The target was a carrier domain-containing protein from unclassified Acidobacteriota.

Target sequence: MISDVKAKIKEFIMTEVSPDLHLERIDDRESLVESGIMDSLGVLKIMAFLDEAFGVDLSSGEIKLENFKDVQTICDLVEKERAS

Starting minibinder sequence: SEADEDVEIALTFLKRMLRRAAAQGRRIIIIFGEREGGRAVLDALKSYLEENPDLKDVAVVANKTEESSEEAAEKALELNPDKPVLIIILSFDN

Predicted structure:
Amino acid sequence: MISDVKAKIKEFIMTEVSPDLHLERIDDRESLVESGIMDSLGVLKIMAFLDEAFGVDLSSGEIKLENFKDVQTICDLVEKERAS
Amino acid sequence: SEADEDVEIALTFLKRMLRRAAAQGRRIIIIFGEREGGRAVLDALKSYLEENPDLKDVAVVANKTEESSEEAAEKALELNPDKPVLIIILSFDN
Repeated sequence: MISDVKAKIKEFIMTEVSPDLHLERIDDRESLVESGIMDSLGVLKIMAFLDEAFGVDLSSGEIKLENFKDVQTICDLVEKERAS
Repeated sequence: SEADEDVEIALTFLKRMLRRAAAQGRRIIIIFGEREGGRAVLDALKSYLEENPDLKDVAVVANKTEESSEEAAEKALELNPDKPVLIIILSFDN
């Protein structure tokens, strides 16, 4: 139950952000931007997904590209916003 | 096209964030790189703001290509130092 956030983020990236790459998996610490998996529009799509799927209000803090560097970092952001 | 779909998704989210920021008395500064898709998002967002004057004090949209996040933060602090500001910084190495 608690660990499915990361799996949902990976599935969203593979199916909605970069479907043309035909990814079968994404490692937790694989760079998303430097690898070409995600661009600035991809980051905005991720932000929309986090808001809709997990009710995360990203308008309460600073958002930088570094916050989306890998799946683990995105998951940490979700946990931080839930604790607030 | 696929690029148009991505722009529409981004715009829908940004409009929602702008409305939340307005309800909270916050401002949003968005900094995009100049390449691919970012300009289309910024152009559409500017049109939206012109058509929705109730959002005039909520968002400042900055199109930065060579400026640092430090300069964007300074602009946000000068505009309203006592209110929270959401800064979105998207820039690419390539």

All structures and all shifts in binding described here were computed, and none was checked by experiment.

The binder mutant Leu14→Glu/Arg20→Gln/Ile88→Val/Leu90→Phe scored far below the starting design, which remained the template. No reliable binding pose emerged. The original Leu14, Ile88 and Leu90 had covered target Val43, Leu44 and Ile63, while Arg20 had paired with target Asp51 and Asp57. Placing a carboxylate against target Leu44 was one plausible cost.

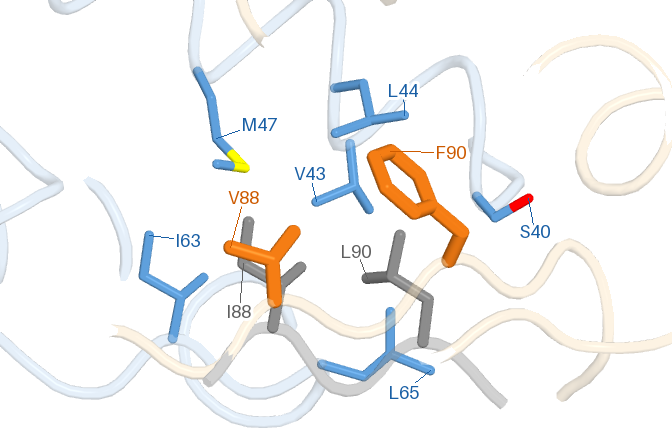
Leu90→Phe and Ile88→Val overlaid on the earlier pose near target Val43, Leu44 and Ile63, with old side chains gray, new ones orange and target residues blue. Dashes in these pictures mark polar contacts in a single prediction; only those that persist from model to model count as bonds in the text.

Met17→Val/Phe32→Tyr/Leu90→Ala/Phe92→Lys was predicted to be harmful, and the model could not place it with confidence. Binder Phe32 had made no lasting contact, but Met17 had rested on target Leu58 and Ser59, and Phe92 on target Val33, Asp39 and Ser40. Shortening Leu90 probably left target Val43 and Leu44 less well covered.

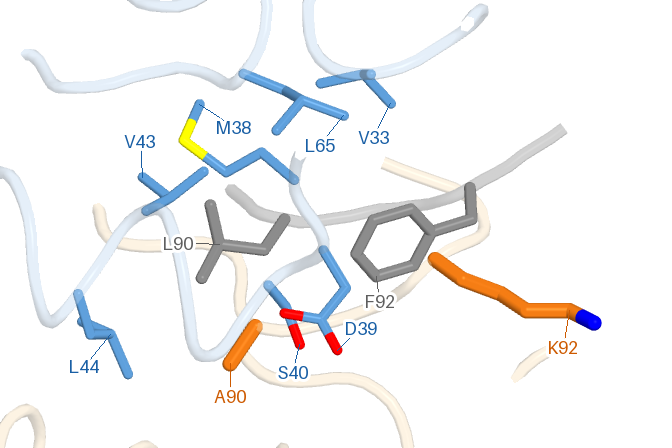
Phe92→Lys and Leu90→Ala overlaid on the earlier pose near target Val33, Asp39, Val43 and Leu44.

With Phe13→Leu/Gly37→Tyr/Leu86→Lys/Ile89→Tyr, predicted binding was reduced and the pose was again uncertain. In the template, Phe13 had lain against target Met47 and Ala48, and Leu86 and Ile89 belonged to a strand paired with the backbone of target Ile63. Either region could have been disturbed.

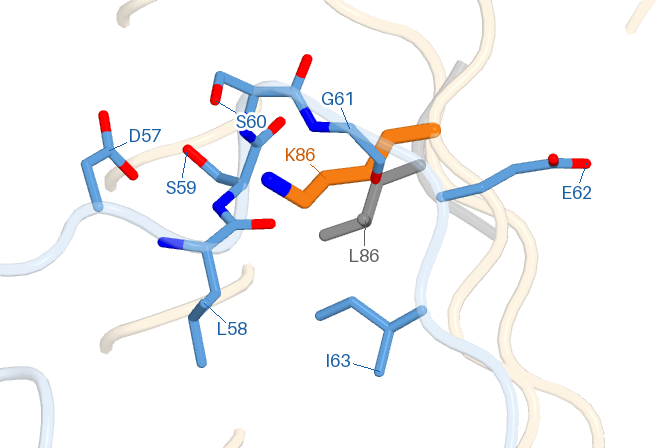
Leu86→Lys overlaid on the earlier pose near target Ser59, Gly61 and Ile63.

Phe32→Leu/Gly38→Glu/Leu86→Ile was predicted to be helpful and became the template. Glu38, in the binder's second helix, packed and hydrogen-bonded with target Ser40, where glycine had offered no stable contact. This suggested a source of the gain, although it was not tested alone. Ile86 kept target Ser59 but released Ile63, binder Ile87 gained packing on target Glu62, and Leu32 stayed out of the interface.

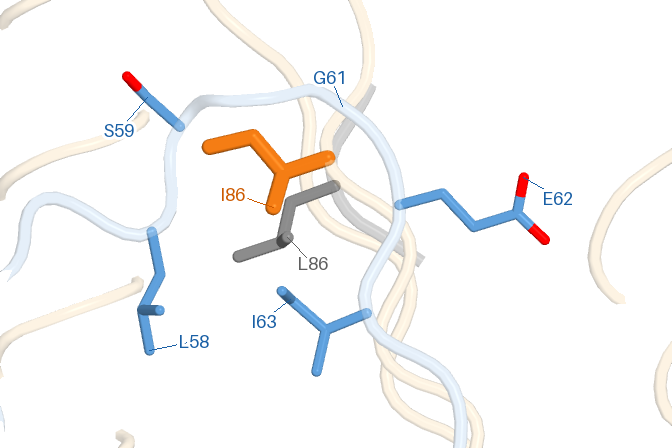
Leu86→Ile beside target Ser59, Gly61 and Ile63.

Met17→Leu/Gln24→Lys/Ile86→Ser/Phe92→Gln scored above that template and replaced it. Leu17 packed against target Leu58 and Ser59, which methionine had no longer held steadily. Lys24 turned a marginal contact into a salt bridge with target Asp57 and a hydrogen bond to Ser60. Ser86 exchanged packing for hydrogen bonds to the backbone of target Ser59 and Gly61, suggesting that this exposed loop suited polar partners. Gln92 retained target Leu65 while giving up Val33 and Asp39.

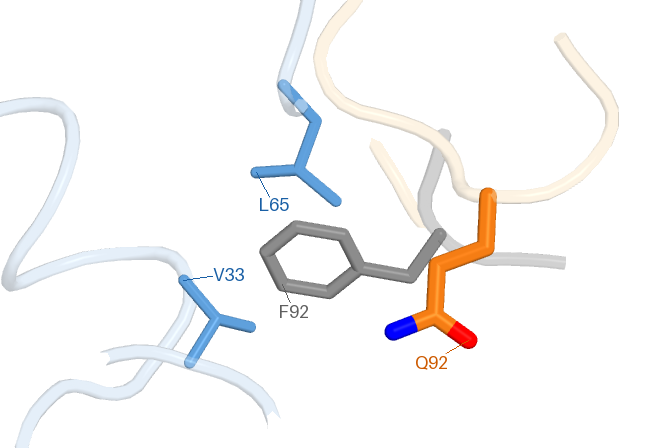
Phe92→Gln near target Val33 and Leu65, with the old binder overlaid on the new pose.

Arg20→Asn/Ile87→Leu/Gln92→Arg was predicted to be harmless but no better, and was not kept. Asn20 lost the salt bridge to target Asp51, and binder Arg16 lost its own to target Glu52. Leu87 preserved the backbone pairing and added packing on target Glu62, while Arg92 left target Leu65 for a hydrogen bond to the Val33 backbone. Gains and losses may have cancelled.

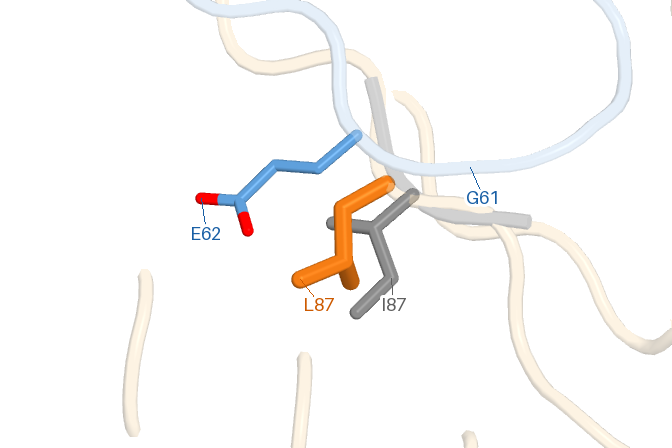
Ile87→Leu beside target Gly61 and Glu62.

Ala10→Asp/Leu17→Tyr/Glu38→Arg was much less likely to bind, by the model. The pose shifted, and Asp10 lost alanine's contact with target Leu44, a poor neighbor for a charge. Tyr17 moved from target Leu58 toward Ala48 and Asp51 and hydrogen-bonded to Ser59. Arg38 kept the hydrogen bond to target Ser40 without the packing, and binder Asp6 separated from target Lys45. New salt bridges elsewhere apparently did not compensate.

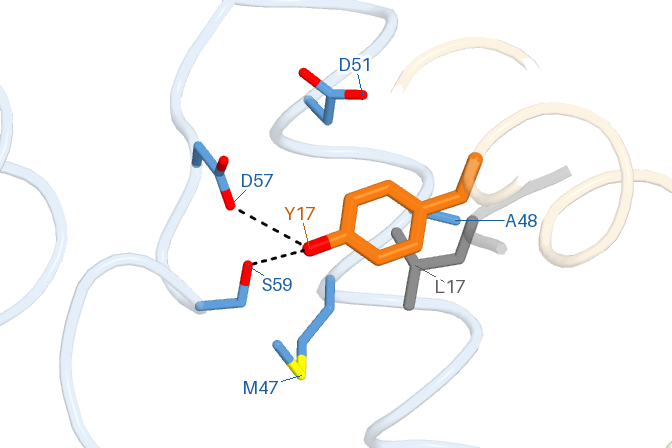
Leu17→Tyr near target Ala48, Asp51 and Ser59, with the old binder overlaid on the new pose.

Ala21→Ser/Arg35→Ser/Gly37→Arg left predicted binding essentially unchanged, so the template stood. All three positions had only grazed the target. Arg37 gained a salt bridge to target Asp39 and packing on Leu41, while Ser35 made no lasting contact and binder Lys24 lost its hydrogen bond to target Ser60. Extra contacts at this edge brought no net benefit.

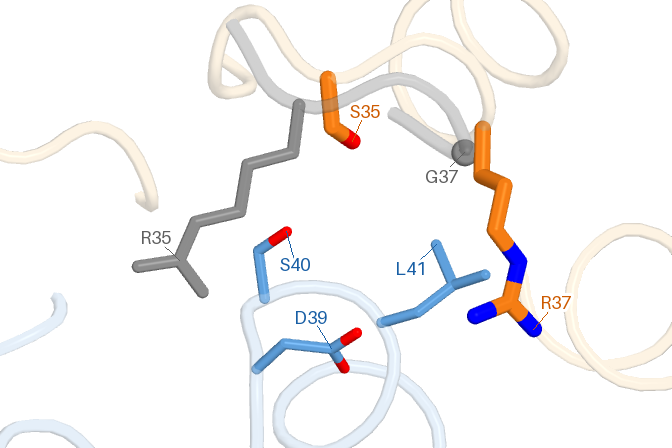
Gly37→Arg and Arg35→Ser near target Asp39, Ser40 and Leu41.

Leu14→Val/Ile88→Asn/Ile89→Pro was expected to hurt severely. Val14 still reached target Leu44, but Asn88 lost the packing on target Met47 and Ile63. Pro89 lost the backbone hydrogen bonds to target Ile63 and Leu65, and the pose shifted. Proline has no amide hydrogen to donate and distorts strands, so disrupted pairing was a likely contributor.

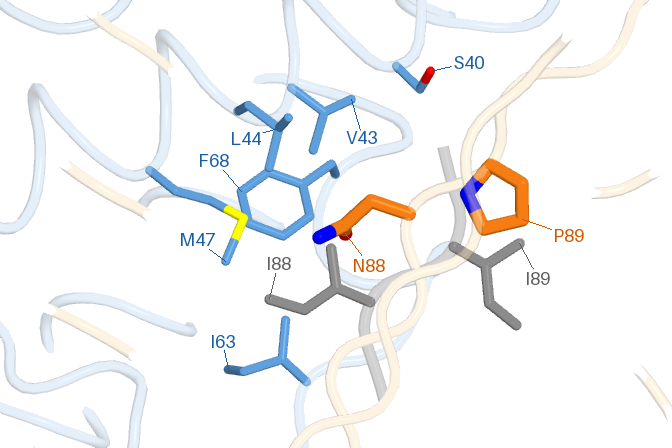
Ile89→Pro and Ile88→Asn near target Met47 and Ile63, with the old binder overlaid on the new pose.

Val7→Ile/Leu17→Met/Ser86→Leu scored below the template. Ile7 remained peripheral, and Met17 touched the same target residues as leucine. Leu86 packed on target Ser59 and Gly61 but could not reproduce serine's hydrogen bonds. Binder Ile87 also lost its backbone bond to target Gly61, and Lys24 its bond to Ser60, consistent with a looser hold on this loop.

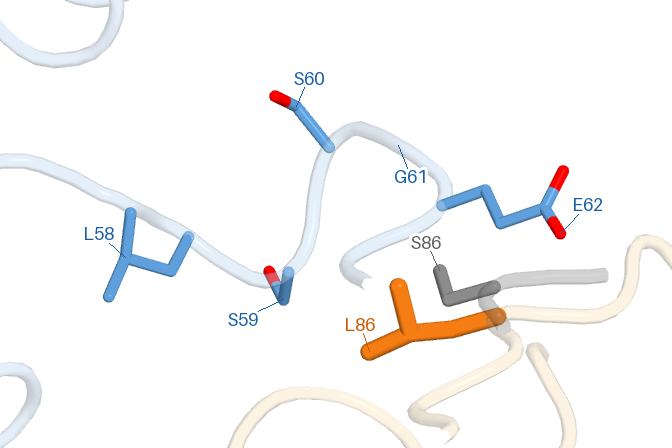
Ser86→Leu beside target Ser59, Ser60 and Gly61.

For Glu2→Asn/Arg35→Tyr/Gly37→Arg/Ile88→Gln, predicted binding was reduced. Asn2 removed a like-charge approach to target Asp20, Tyr35 made no lasting contact, and Arg37 touched target Leu41 without a salt bridge. Gln88 formed a backbone hydrogen bond with target Ile63 but no longer packed on it or on Met47. Since Arg37 had been tolerated earlier, the loss of nonpolar packing seemed the likelier cause.

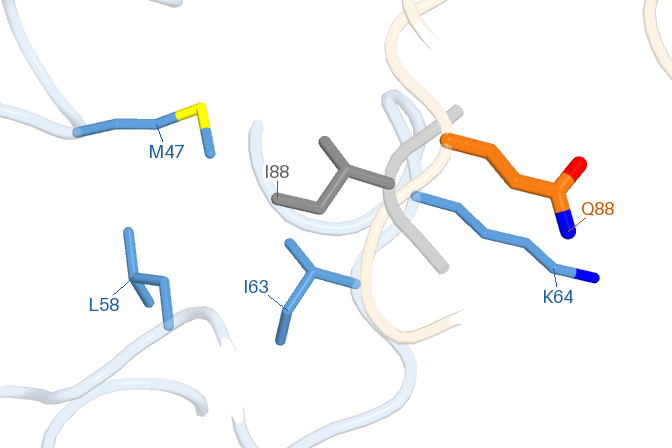
Ile88→Gln near target Met47, Leu58 and Ile63.

Leu14→Tyr/Lys24→Tyr/Glu38→Asn was predicted to be very harmful and gave no dependable pose. Tyr24 could not replace lysine's salt bridge to target Asp57. Tyr14 may have crowded target Leu44, and the shorter Asn38 may have fallen short of target Ser40.

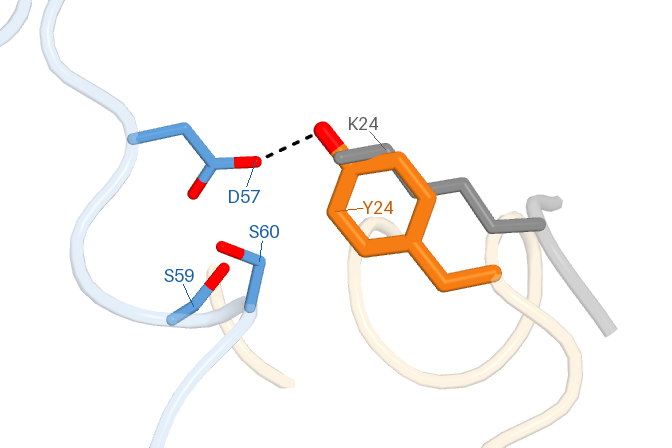
Lys24→Tyr near target Asp57, Ser59 and Ser60.

Glu2→Arg/Leu14→Phe/Arg20→Lys/Ile88→Thr was less likely to bind, by the model. Arg2 only brushed target Pro19, while Phe14 and Lys20 preserved the contacts with target Leu44 and Asp51, respectively. The smaller, more polar Thr88 hardly reached target Met47 and Ile63, and binder Leu90 lost target Val43. Thinner hydrophobic packing again offered an explanation.

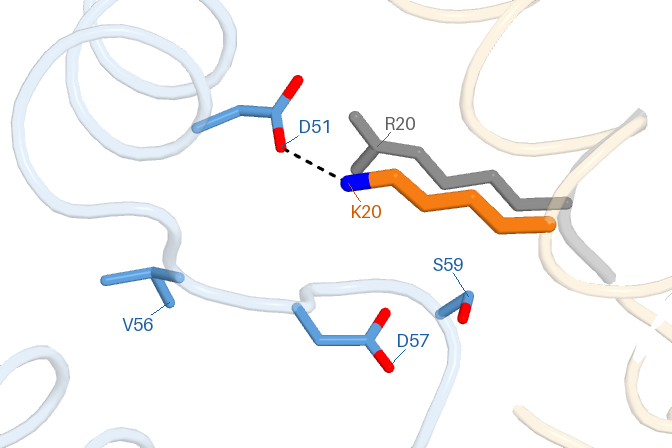
Arg20→Lys near target Asp51, Asp57 and Ser59.

Arg20→Lys/Arg26→Glu/Leu32→Ser/Glu38→Ile was expected to hurt. Lys20 still paired with target Asp51, but Glu26 lost arginine's hydrogen bond to the target Ser59 backbone and its packing on Ser60. Ile38 traded the hydrogen bond to target Ser40 for broader packing that included Leu41 and Leu44. Ser32 made no contact but may have weakened the binder's core, and binder Ile88 and Leu90 lost target Met47 and Val43, respectively.

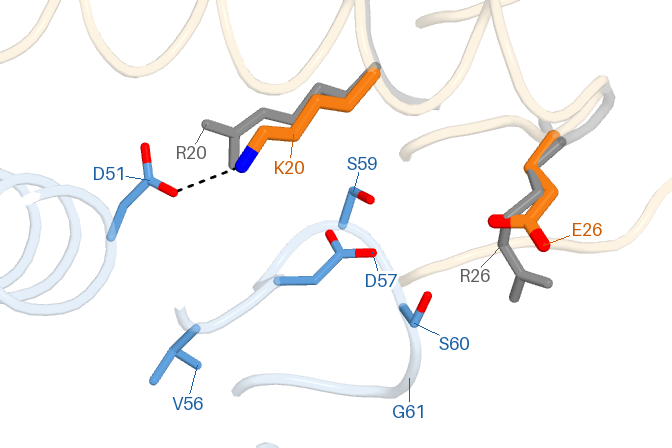
Arg20→Lys and Arg26→Glu near target Asp51, Asp57, Ser59 and Ser60.

Arg16→Phe/Arg20→Ile/Lys24→Arg/Glu38→Pro scored far below the template. The binder adopted a different pose, with Phe16 on target Leu44, Met47 and Leu58, and Ile20 on Leu58. Both had lost their salt bridges, leaving Arg24 to pair with target Asp51 and Asp57, and Pro38 lost target Ser40. The arginines had probably helped to orient the first helix.

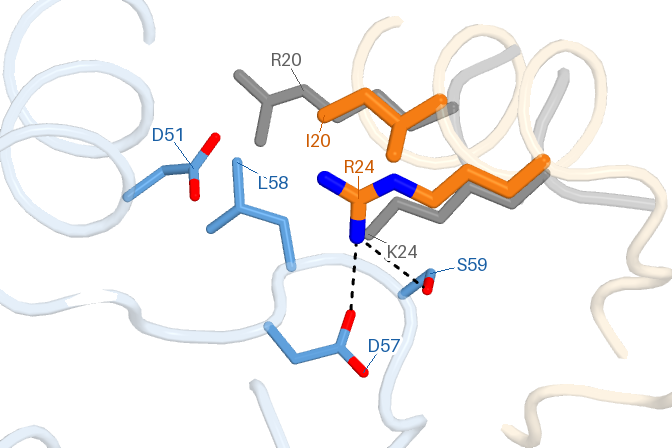
Lys24→Arg and Arg20→Ile near target Asp51, Asp57 and Leu58, with the old binder overlaid on the new pose.

Glu2→Lys/Leu17→Phe/Ile87→Val improved predicted binding and was adopted as the template. Lys2 removed the like-charge approach to target Asp20, hydrogen-bonded to the target Glu16 backbone and packed on Pro19, although it lay near target Lys45. Phe17 presented a larger nonpolar surface to target Leu58 and Ser59. Val87 kept the strand pairing and added packing on target Glu62, and binder Leu90 gained target Leu65. The individual contributions were not separated.

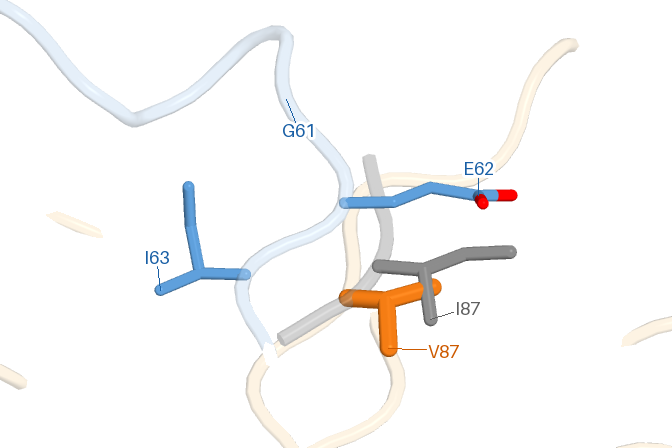
Ile87→Val beside target Gly61, Glu62 and Ile63.

Ala21→Ser/Val41→Ala/Tyr48→Ala greatly reduced predicted binding and was not kept. Direct contacts explained little: Ser21 stayed marginal, Ala41 packed on target Leu41, which valine had only grazed, and position 48 made no lasting contact either way. Ser21 had been tolerated before, so truncating the two second-helix residues may have loosened the binder's fold. In keeping with this, binder Lys2, Glu38 and Val87 all lost contacts.

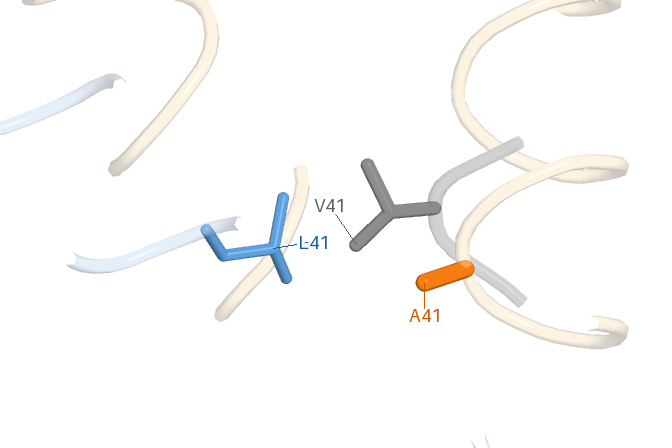
Val41→Ala near target Leu41, with the old binder overlaid on the new pose.

The best design carried Glu2→Lys/Met17→Phe/Gln24→Lys/Phe32→Leu/Gly38→Glu/Leu86→Ser/Ile87→Val/Phe92→Gln. It scored far above the starting design, and its interface was modelled with confidence.

Final sequence: SKADEDVEIALTFLKRFLRRAAAKGRRIIIILGEREGERAVLDALKSYLEENPDLKDVAVVANKTEESSEEAAEKALELNPDKPVSVIILSQDN

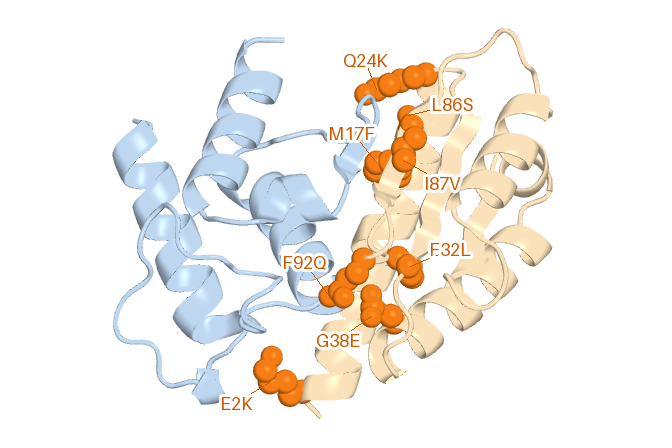
The final complex, with the target pale blue, the binder pale orange and the side chains that differ from the start shown as orange spheres.

Although changes were only tested in groups, the predictions favored a hydrophobic center covering target Val43, Leu44, Met47, Ala48, Leu58, Ile63 and Leu65. The binder supplied it through Ala10, Phe13, Leu14 and Phe17 on its first helix, together with Ile88 and Leu90. Every mutant that replaced Leu14, Ile88 or Leu90 scored lower. Next to this center, binder Val87 and Ile89 paired their backbones with target Gly61, Ile63 and Leu65.

Around the rim, the predictions favored basic side chains at binder positions 16, 20 and 24, facing target Asp51 and Asp57, although loss of Arg20 was tolerated once. They also favored hydrogen-bond donors such as binder Arg26 and Ser86 for the target loop at Ser59 to Gly61, Glu38 for target Ser40, Asp6 for target Lys45, and Lys2 near target Glu16 and Pro19. The features to avoid, by the model, were charges against target Leu44, polar or smaller residues at binder position 88, proline in the paired strand, wholesale replacement of the basic rim with hydrophobic residues, and truncation of side chains that may support the binder's fold.